# Side-chain substitutions in a minibinder against an MpsC family protein

The site on this Na-translocating system MpsC family protein from Janibacter melonis posed a mixed chemical problem. Its largely helical surface carried alanine, valine, leucine and isoleucine interspersed with charged residues, so a binder had to cover nonpolar patches while accommodating the charges beside them. All structures and binding outcomes here were computed, not measured.

Target sequence: MSATTGDRPVPAPAHRASPRPLGEWKQEILRVYNQVNKEVAGLGVTRQRVHVEDDHLLVVATHHRLPALATITAADPSLGRRADVAVIDAGKALLRARLVDELGIGVLSVLKDYDPVAEVAATVVLLGAPLPVTGRGASRGPDDTVVGTPPMC

Starting 87-residue binder: MRSRFSVEDIRRIKRAKKKLRELLKAAEKMSPDEFEKAFREFLDAGDLSEDAAILALAGLDSINKKIPEEIFKILIKVVREYYGEDD

Predicted starting complex, target first:
């Protein structure tokens, strides 16, 4: 059955945030990321970095594997695998919600995996449009003065 | 396709973790049988999906104290029994 019900495809979610300097975006994204990891797993990250690209955010973070996950896996490997997936899935859902609600970021999708041997997580947040970034020096060298270009508020 | 958890699920799990921490503190004054019964009642009251209960257990080590091995074995045993891993 051809099911064209009259609705057009909905465009990718737009950002609801005002432009910010790139450094401010990075600080806020990492604050939210660490808060989410603490809330879901109970422990924050030990290190984190974010890379901001036109179509995605990449967060690479280290955090200890929860000892409970290792204990569960030792007692019941199948339950341990489900627990690992549950932690990742909860983290993805909460991260998406917090980026949207707190930072106004339009999120298409979140991808995440965690390597418990290296204790590293990689998280990719797919964006429908580049983040609105302000900033002197975006197209210029460091701190060049340009006559007649006042700071904008 | 999307995450298996809603934001509301995560809130419920957070509340469940808080209650479970209280139960673990009380376990110091319980026999193993009393604790097992109390934990089953905890699962009943929380109305948690299996994945939600598993997530609550995964986060317990964030408490300052290591959970005794005997207690952890009871937690795992009860979750397996309560949710039934039969196809």
């Amino acid at each position: 059955m051809s099911a064209t019900t009259g609705d057009r495809p909905v465009p990718a979610p737009a950002h609801r945030a005002s432009p910010r300097p790139l450094g401010e975006w990075k600080q806020e994204i990492l604050r939210v990321y660490n808060q989410v990891n603490k809330e879901v797993a109970g422990l924050g990250v030990t290190r984190q970095r974010v890379h901001v690209e036109d179509d995605h955010l990449l967060v690479v973070a280290t955090h200890h594997r929860l000892p409970a996950l290792a204990t569960i896996t030792a007692a019941d490997p199948s339950l341990g695998r489900r627990a690992d997936v549950a932690v990742i899935d909860a983290g993805k859902a909460l991260l998406r919600a917090r980026l949207v609600d707190e930072l106004g970021i339009g999120v298409l999708s979140v991808l995440k995996d965690y390597d418990p041997v290296a204790e590293v997580a990689a998280t990719v947040v797919l964006l429908g449009a580049p983040l609105p970034v302000t900033g002197r020096g975006a197209s210029r060298g460091p701190d060049d003065t340009v006559v007649g270009t006042p700071p904008m508020c | 396709m999307r995450s298996r958890f809603s934001v509301e699920d995560i809130r419920r799990i957070k509340r469940a973790k808080k209650k479970l921490r209280e139960l673990l503190k009380a376990a110091e004054k319980m026999s193993p049988d009393e604790f097992e019964k109390a934990f089953r009642e905890f699962l009943d009251a929380g109305d948690l999906s299996e994945d939600a209960a598993i997530l609550a257990l995964a986060g317990l080590d964030s408490i300052n104290k290591k959970i005794p091995e005997e207690i952890f074995k009871i937690l795992i045993k009860v979750v397996r029994e309560y949710y039934g891993e039969d196809d």

Each step was compared with the working design, the best sequence up to that point. Substitutions were all in the binder, and residues of the target are labeled as such.

## The N-terminal loop and its helical neighbors

Step 1 combined F5I and D61T. Loop residue F5 had packed against target A86, D89 and A90, while D61 in helix 3 lay against target P67 and A68 and hydrogen-bonded to the latter's backbone. The modeled complex suggested looser binding. I5 kept the phenylalanine's partners, but T61 retained only packing on target A68, and binder D51 lost its salt bridge to target R82. The lost polar contacts may have contributed.

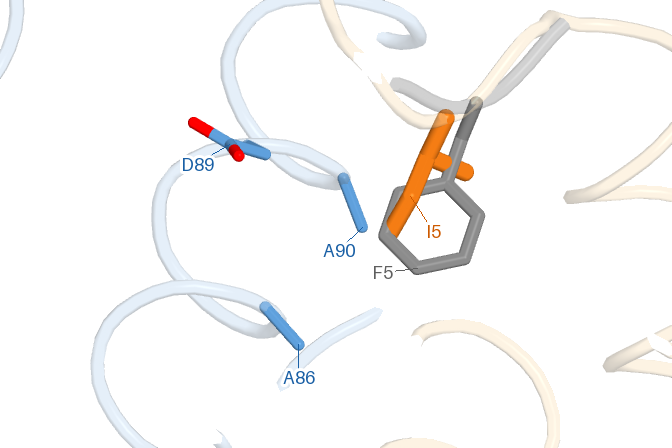
F5I beside target A86, D89 and A90, with the old side chain gray, the new one orange and target residues blue. These views use one predicted model apiece and draw its polar contacts as dashes; the text goes by what most predictions agree on, which may be fewer bonds.

Step 2 made R2G, D61T and I76V. R2 had no stable contact, D61 sat against target P67 and A68, and I76 in helix 4 packed on target I72. With these substitutions, predicted affinity fell. T61 only grazed target A68, and V76 only grazed target I72 and A75, so thinner packing was a plausible cause.

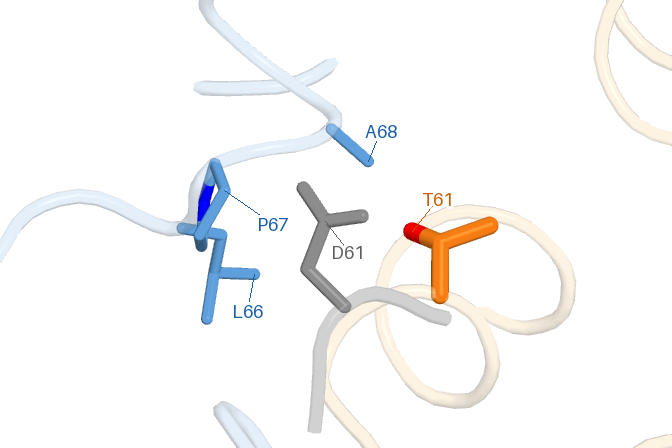
D61T near target L66, P67 and A68.

Step 3 introduced S3F, R4H and D51I. S3 and R4 had brushed target D89, and D51 in helix 3 had paired with target R82. For this variant, predicted affinity fell sharply. F3 and I51 made only marginal contacts, and H4 had no steady partner. Replacing a salt-bridging carboxylate with a hydrocarbon was the likeliest cost, although it was not tested alone.

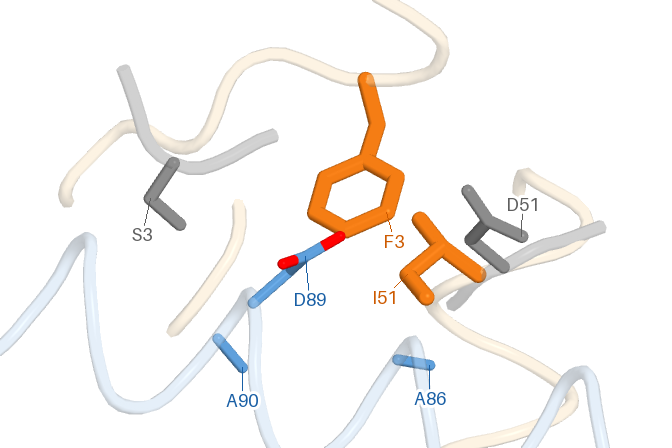
S3F and D51I near target A86, D89 and A90, with the old binder laid onto the new pose.

Step 4 paired F5I with I63G. F5 had covered target A86, D89 and A90, whereas I63 had no steady partner. The predicted consequence was preserved binding, and the working design was retained. I5 packed only on target A90, suggesting that an aromatic ring was dispensable there. Binder D61 also lost its backbone hydrogen bond, so that bond alone probably did not explain the earlier declines.

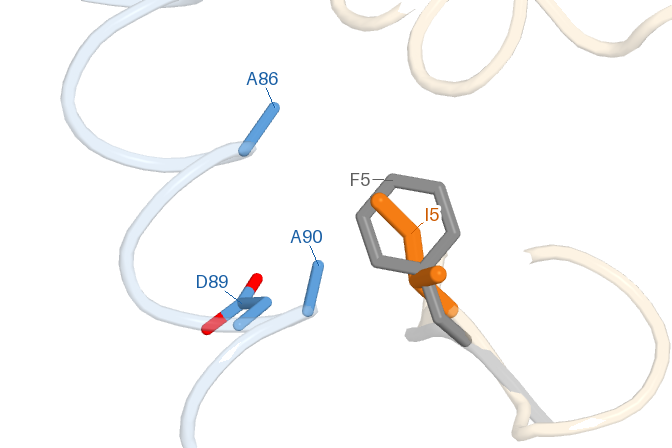
F5I against target A86, D89 and A90.

## Helices 3 and 4 around target R82

Step 5 made R4G and E50D. R4 had lightly touched target D89, and E50 in helix 3 had both packed on target R82 and formed a salt bridge with it. Modeled engagement of the target waned. G4 had no stable contact and D50 scarcely reached the arginine. Aspartate kept the charge but, being one methylene shorter, apparently lacked the reach.

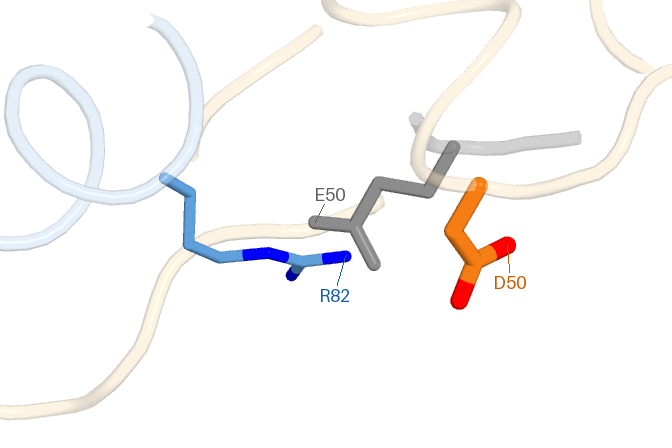
E50D beside target R82.

Step 6 combined E36S and I54V. E36 in helix 2 had no steady contact, while I54 in helix 3 packed on target L79, R82 and A83. The model suggested tighter binding, and this variant became the working design. V54 kept target L79 and A83. Elsewhere, binder R4 gained a salt bridge to target D89 and binder V79 packed on target L79. These indirect gains may have mattered, but neither substitution could be credited separately.

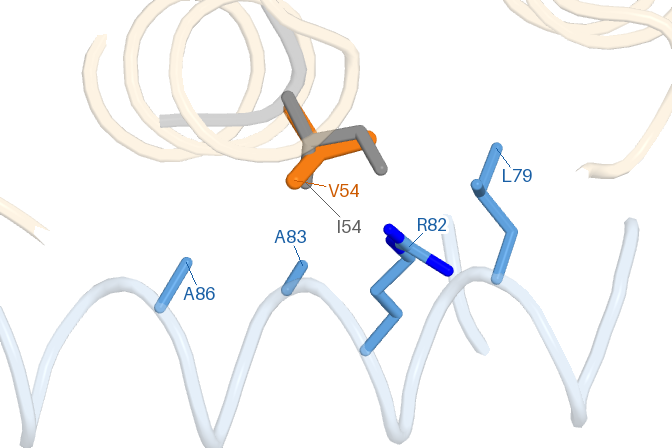
I54V among target L79, R82, A83 and A86.

Step 7 made F72L and R80W in helix 4. F72 had packed on target A68, T71 and I72, and R80 had formed a salt bridge with target D76. When both were introduced, computed affinity dropped. L72 made only glancing contacts, and binder I76 lost target I72. W80 hydrogen-bonded to target D76 and packed on target L79, which apparently did not make up for the lost ion pair and packing.

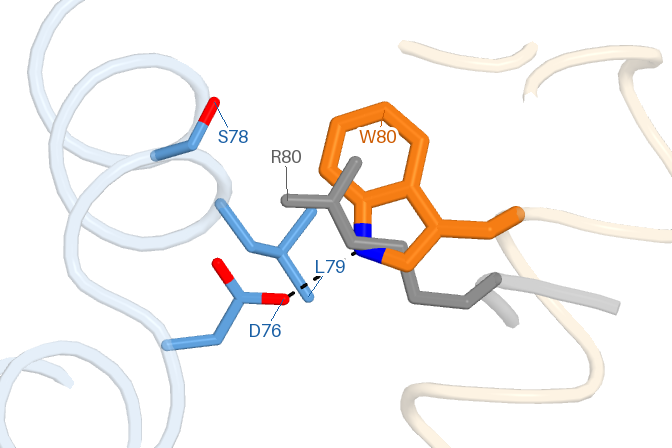
R80W near target D76, S78 and L79.

Step 8 introduced E50R and L55S. E50 had paired with target R82, and L55 had packed on target A86, V87 and A90. Predicted affinity for this variant fell. R50 placed a positive charge beside the target arginine, and the small, polar S55 largely vacated the nonpolar patch. Either change could have accounted for the decline.

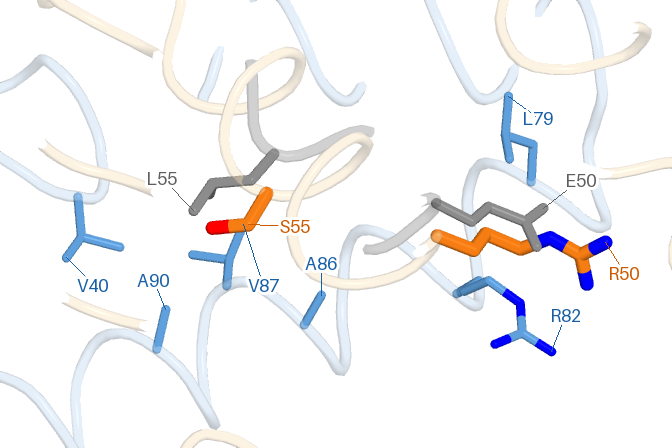
L55S and E50R with target V40, L79, R82, A86, V87 and A90.

Step 9 paired E50Q, at the salt bridge to target R82, with L60F, at a position without steady contact. The expected consequence was weakened binding. Q50 still packed on the arginine and hydrogen-bonded to it, while F60 found no partner and binder S3 and R4 lost their bonds to target D89. Glutamine matched glutamate in length, so the result suggested that charge mattered too.

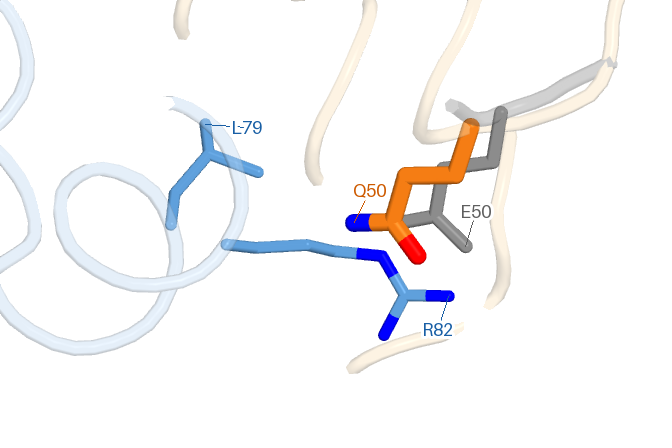
E50Q beside target L79 and R82.

## The N-terminal segment and the flanking contacts

Step 10 made M1E and R4H. M1 had no stable contact, and R4 had formed a salt bridge with target D89. Predicted engagement persisted essentially unchanged, and neither substitution was kept. E1 skimmed target S109, while H4 packed on target D89 and hydrogen-bonded to it. Histidine thus seemed an adequate replacement, making it a less likely cause of the decline in step 3.

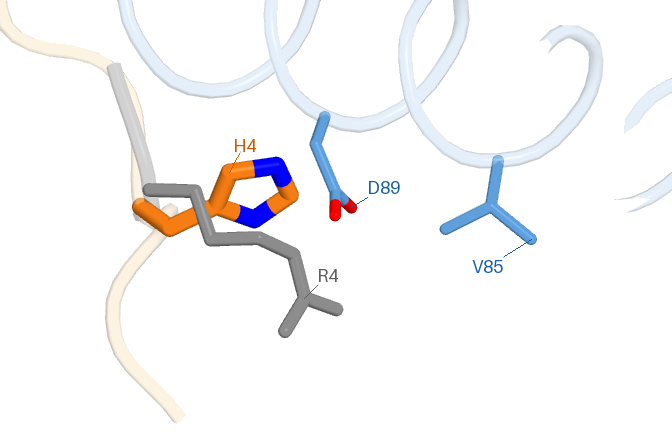
R4H near target V85 and D89.

Step 11 combined F5H, K17I and I63E. F5 had packed on target A86, D89 and A90, K17 in helix 1 had grazed target E39 and V40, and I63 had grazed target G42. The modeled complex indicated much looser binding. The binder adopted a different pose, with H5 on target T71, I17 on target L79 and E63 paired with target R82. A more polar residue at position 5 may have helped unseat it, but the rearrangement obscured individual effects.

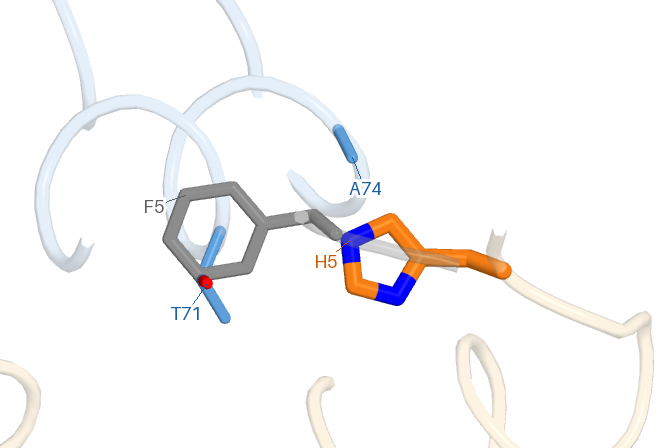
F5H near target T71 and A74, with the old binder laid onto the new pose.

Step 12 made F5Q and F72V. F5 had rested on target A86, D89 and A90, and F72 on target A68, T71 and I72. With both rings replaced, predicted affinity fell. Q5 held no steady contact and V72 reached only target T71. Glutamine was probably too polar for its patch and valine too small.

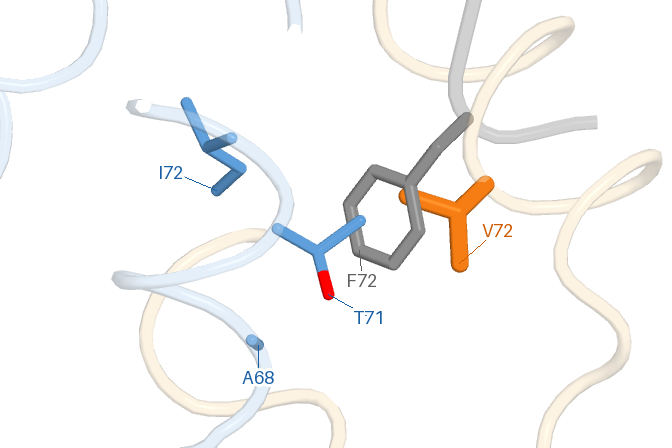
F72V near target A68, T71 and I72.

Step 13 introduced E50D and R80S, at the positions that had formed salt bridges with target R82 and D76, respectively. For this variant, computed affinity fell steeply. D50 lost steady contact, and S80 offered only a hydrogen bond to target D76. Losing both ion pairs together plausibly explained the size of the decline.

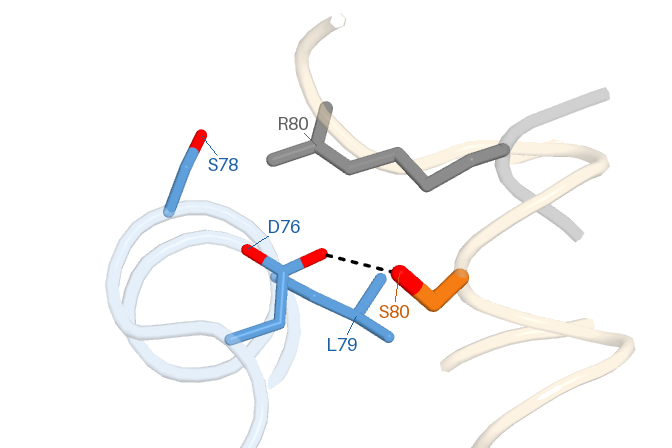
R80S beside target D76, S78 and L79.

Step 14 paired F5I with E69K. F5 had packed on target A86, D89 and A90, while E69 in helix 4 had no steady partner. The predicted consequence was strengthened binding, and both substitutions entered the working design. I5 packed on target A86 and A90, and K69 made no stable contact. Binder D61 regained its hydrogen bond to the backbone of target A68, but S3 and R4 lost their bonds to target D89. The contacts did not explain the gain, and F5I had brought none with its earlier partners.

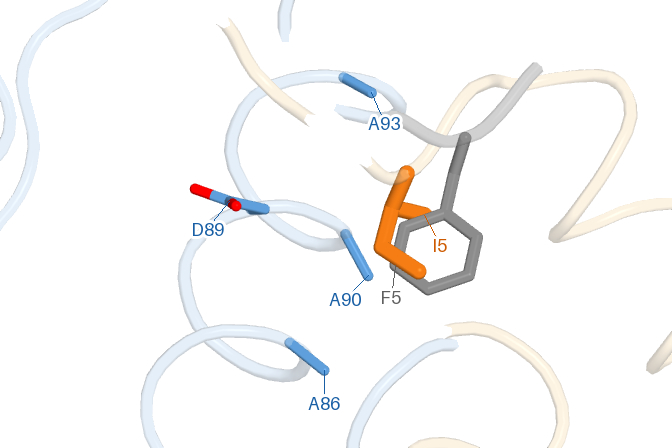
F5I among target A86, D89, A90 and A93.

Step 15 made I5L, S6G and V7I. I5 had packed on target A86 and A90, S6 had no steady contact, and V7 in helix 1 had rested on target A93. Modeled engagement waned. L5 kept the same partners and I7 extended to target L94 and A97, but binder I10 lost target L94. The larger I7 may simply have displaced its neighbor, and glycine may have loosened the loop.

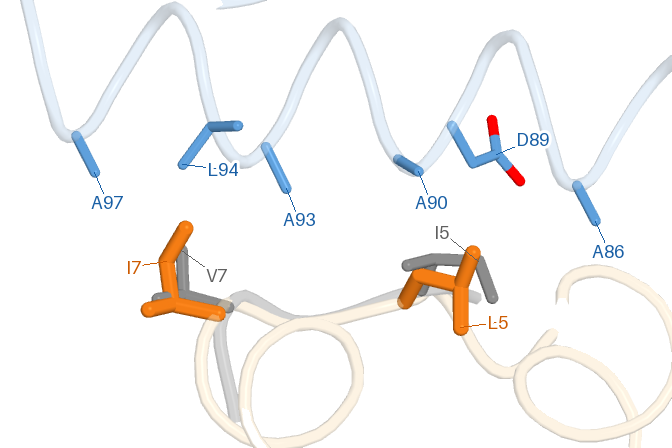
I5L and V7I along target A86, D89, A90, A93, L94 and A97.

## Helices 3 and 4 and the adjoining target loops

Step 16 combined V54I, G59L and L75A. V54 had packed on target L79 and A83, while G59 and L75 had no stable contacts. The model suggested tighter binding, and all three substitutions were carried forward. I54 restored packing on target R82, L59 lightly touched target V40, A41 and L66, and A75 remained without a partner. Added nonpolar coverage may have helped, although position 54 had now changed in both directions within improved variants.

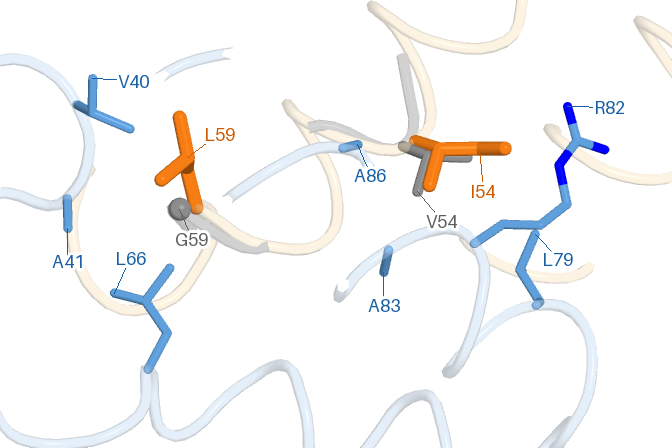
V54I and G59L with target V40, A41, L66, L79, R82, A83 and A86.

Step 17 made E50K, L59I and I76T. E50 had paired with target R82, L59 had grazed target V40, A41 and L66, and I76 had packed on target I72. With these in the binder, predicted affinity fell. I59 kept the same light contacts, T76 shifted to target L79, and K50 sat against target R82. Charge repulsion was a likely contributor, as with R50.

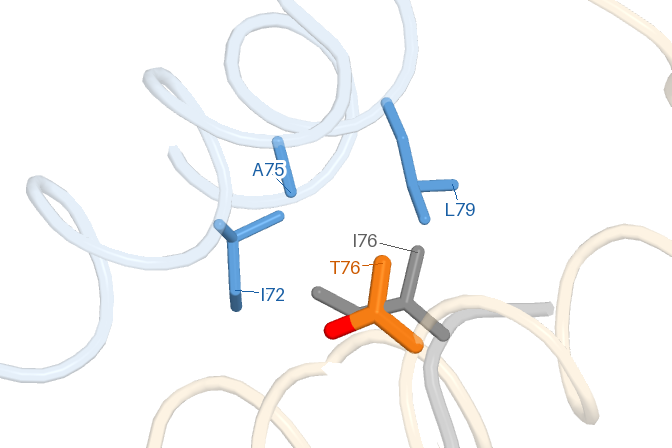
I76T near target I72, A75 and L79.

Step 18 introduced D61T, S62R and I76V. D61 had only brushed target P67 and A68, S62 had brushed target A41, and I76 had packed on target I72. Predicted affinity stayed level, and the working design was retained. T61 packed on target A68, while R62 packed on target G42, L43 and L66 and hydrogen-bonded to the glycine's backbone. These contacts may have offset the looser fit of V76.

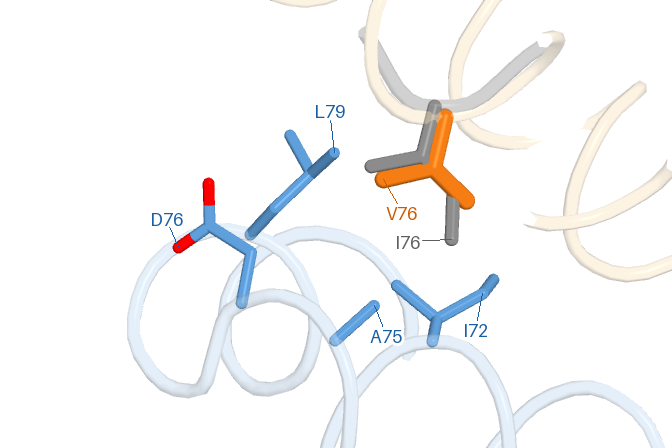
I76V near target I72, A75, D76 and L79.

## What the target favored

The best design came from step 16 and carried F5I, E36S, G59L, E69K and L75A, with position 54 back at isoleucine. Its interface was modeled with confidence, and its predicted binding was far better than that of the starting binder.

Final sequence: MRSRISVEDIRRIKRAKKKLRELLKAAEKMSPDEFSKAFREFLDAGDLSEDAAILALALLDSINKKIPKEIFKIAIKVVREYYGEDD

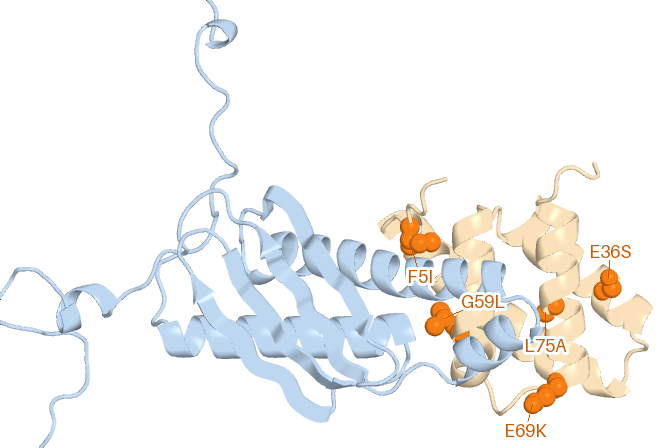
The whole final complex, with the target pale blue, the binder pale orange and side chains that differ from the start as orange spheres.

The predictions favored a nonpolar core bordered by complementary charges, although substitutions were always tested in groups. In the binder, they favored isoleucine or phenylalanine at position 5 over target A86 and A90, isoleucine or valine at 54 against target L79 and A83, and leucine at 55 on target A86, V87 and A90. F72 and I76 covered the region around target I72, supported elsewhere by V7, I10 and A58.

Among the charges, the predictions favored E50 and D51 facing target R82, and R80 facing target D76. Binder K14 also paired with target E39 but was never varied. Every variant that shortened, neutralized or reversed E50 was predicted to bind more weakly. The models likewise argued against polar residues at 5 or 55, smaller side chains at 72, and removal of the charge at 51 or 80.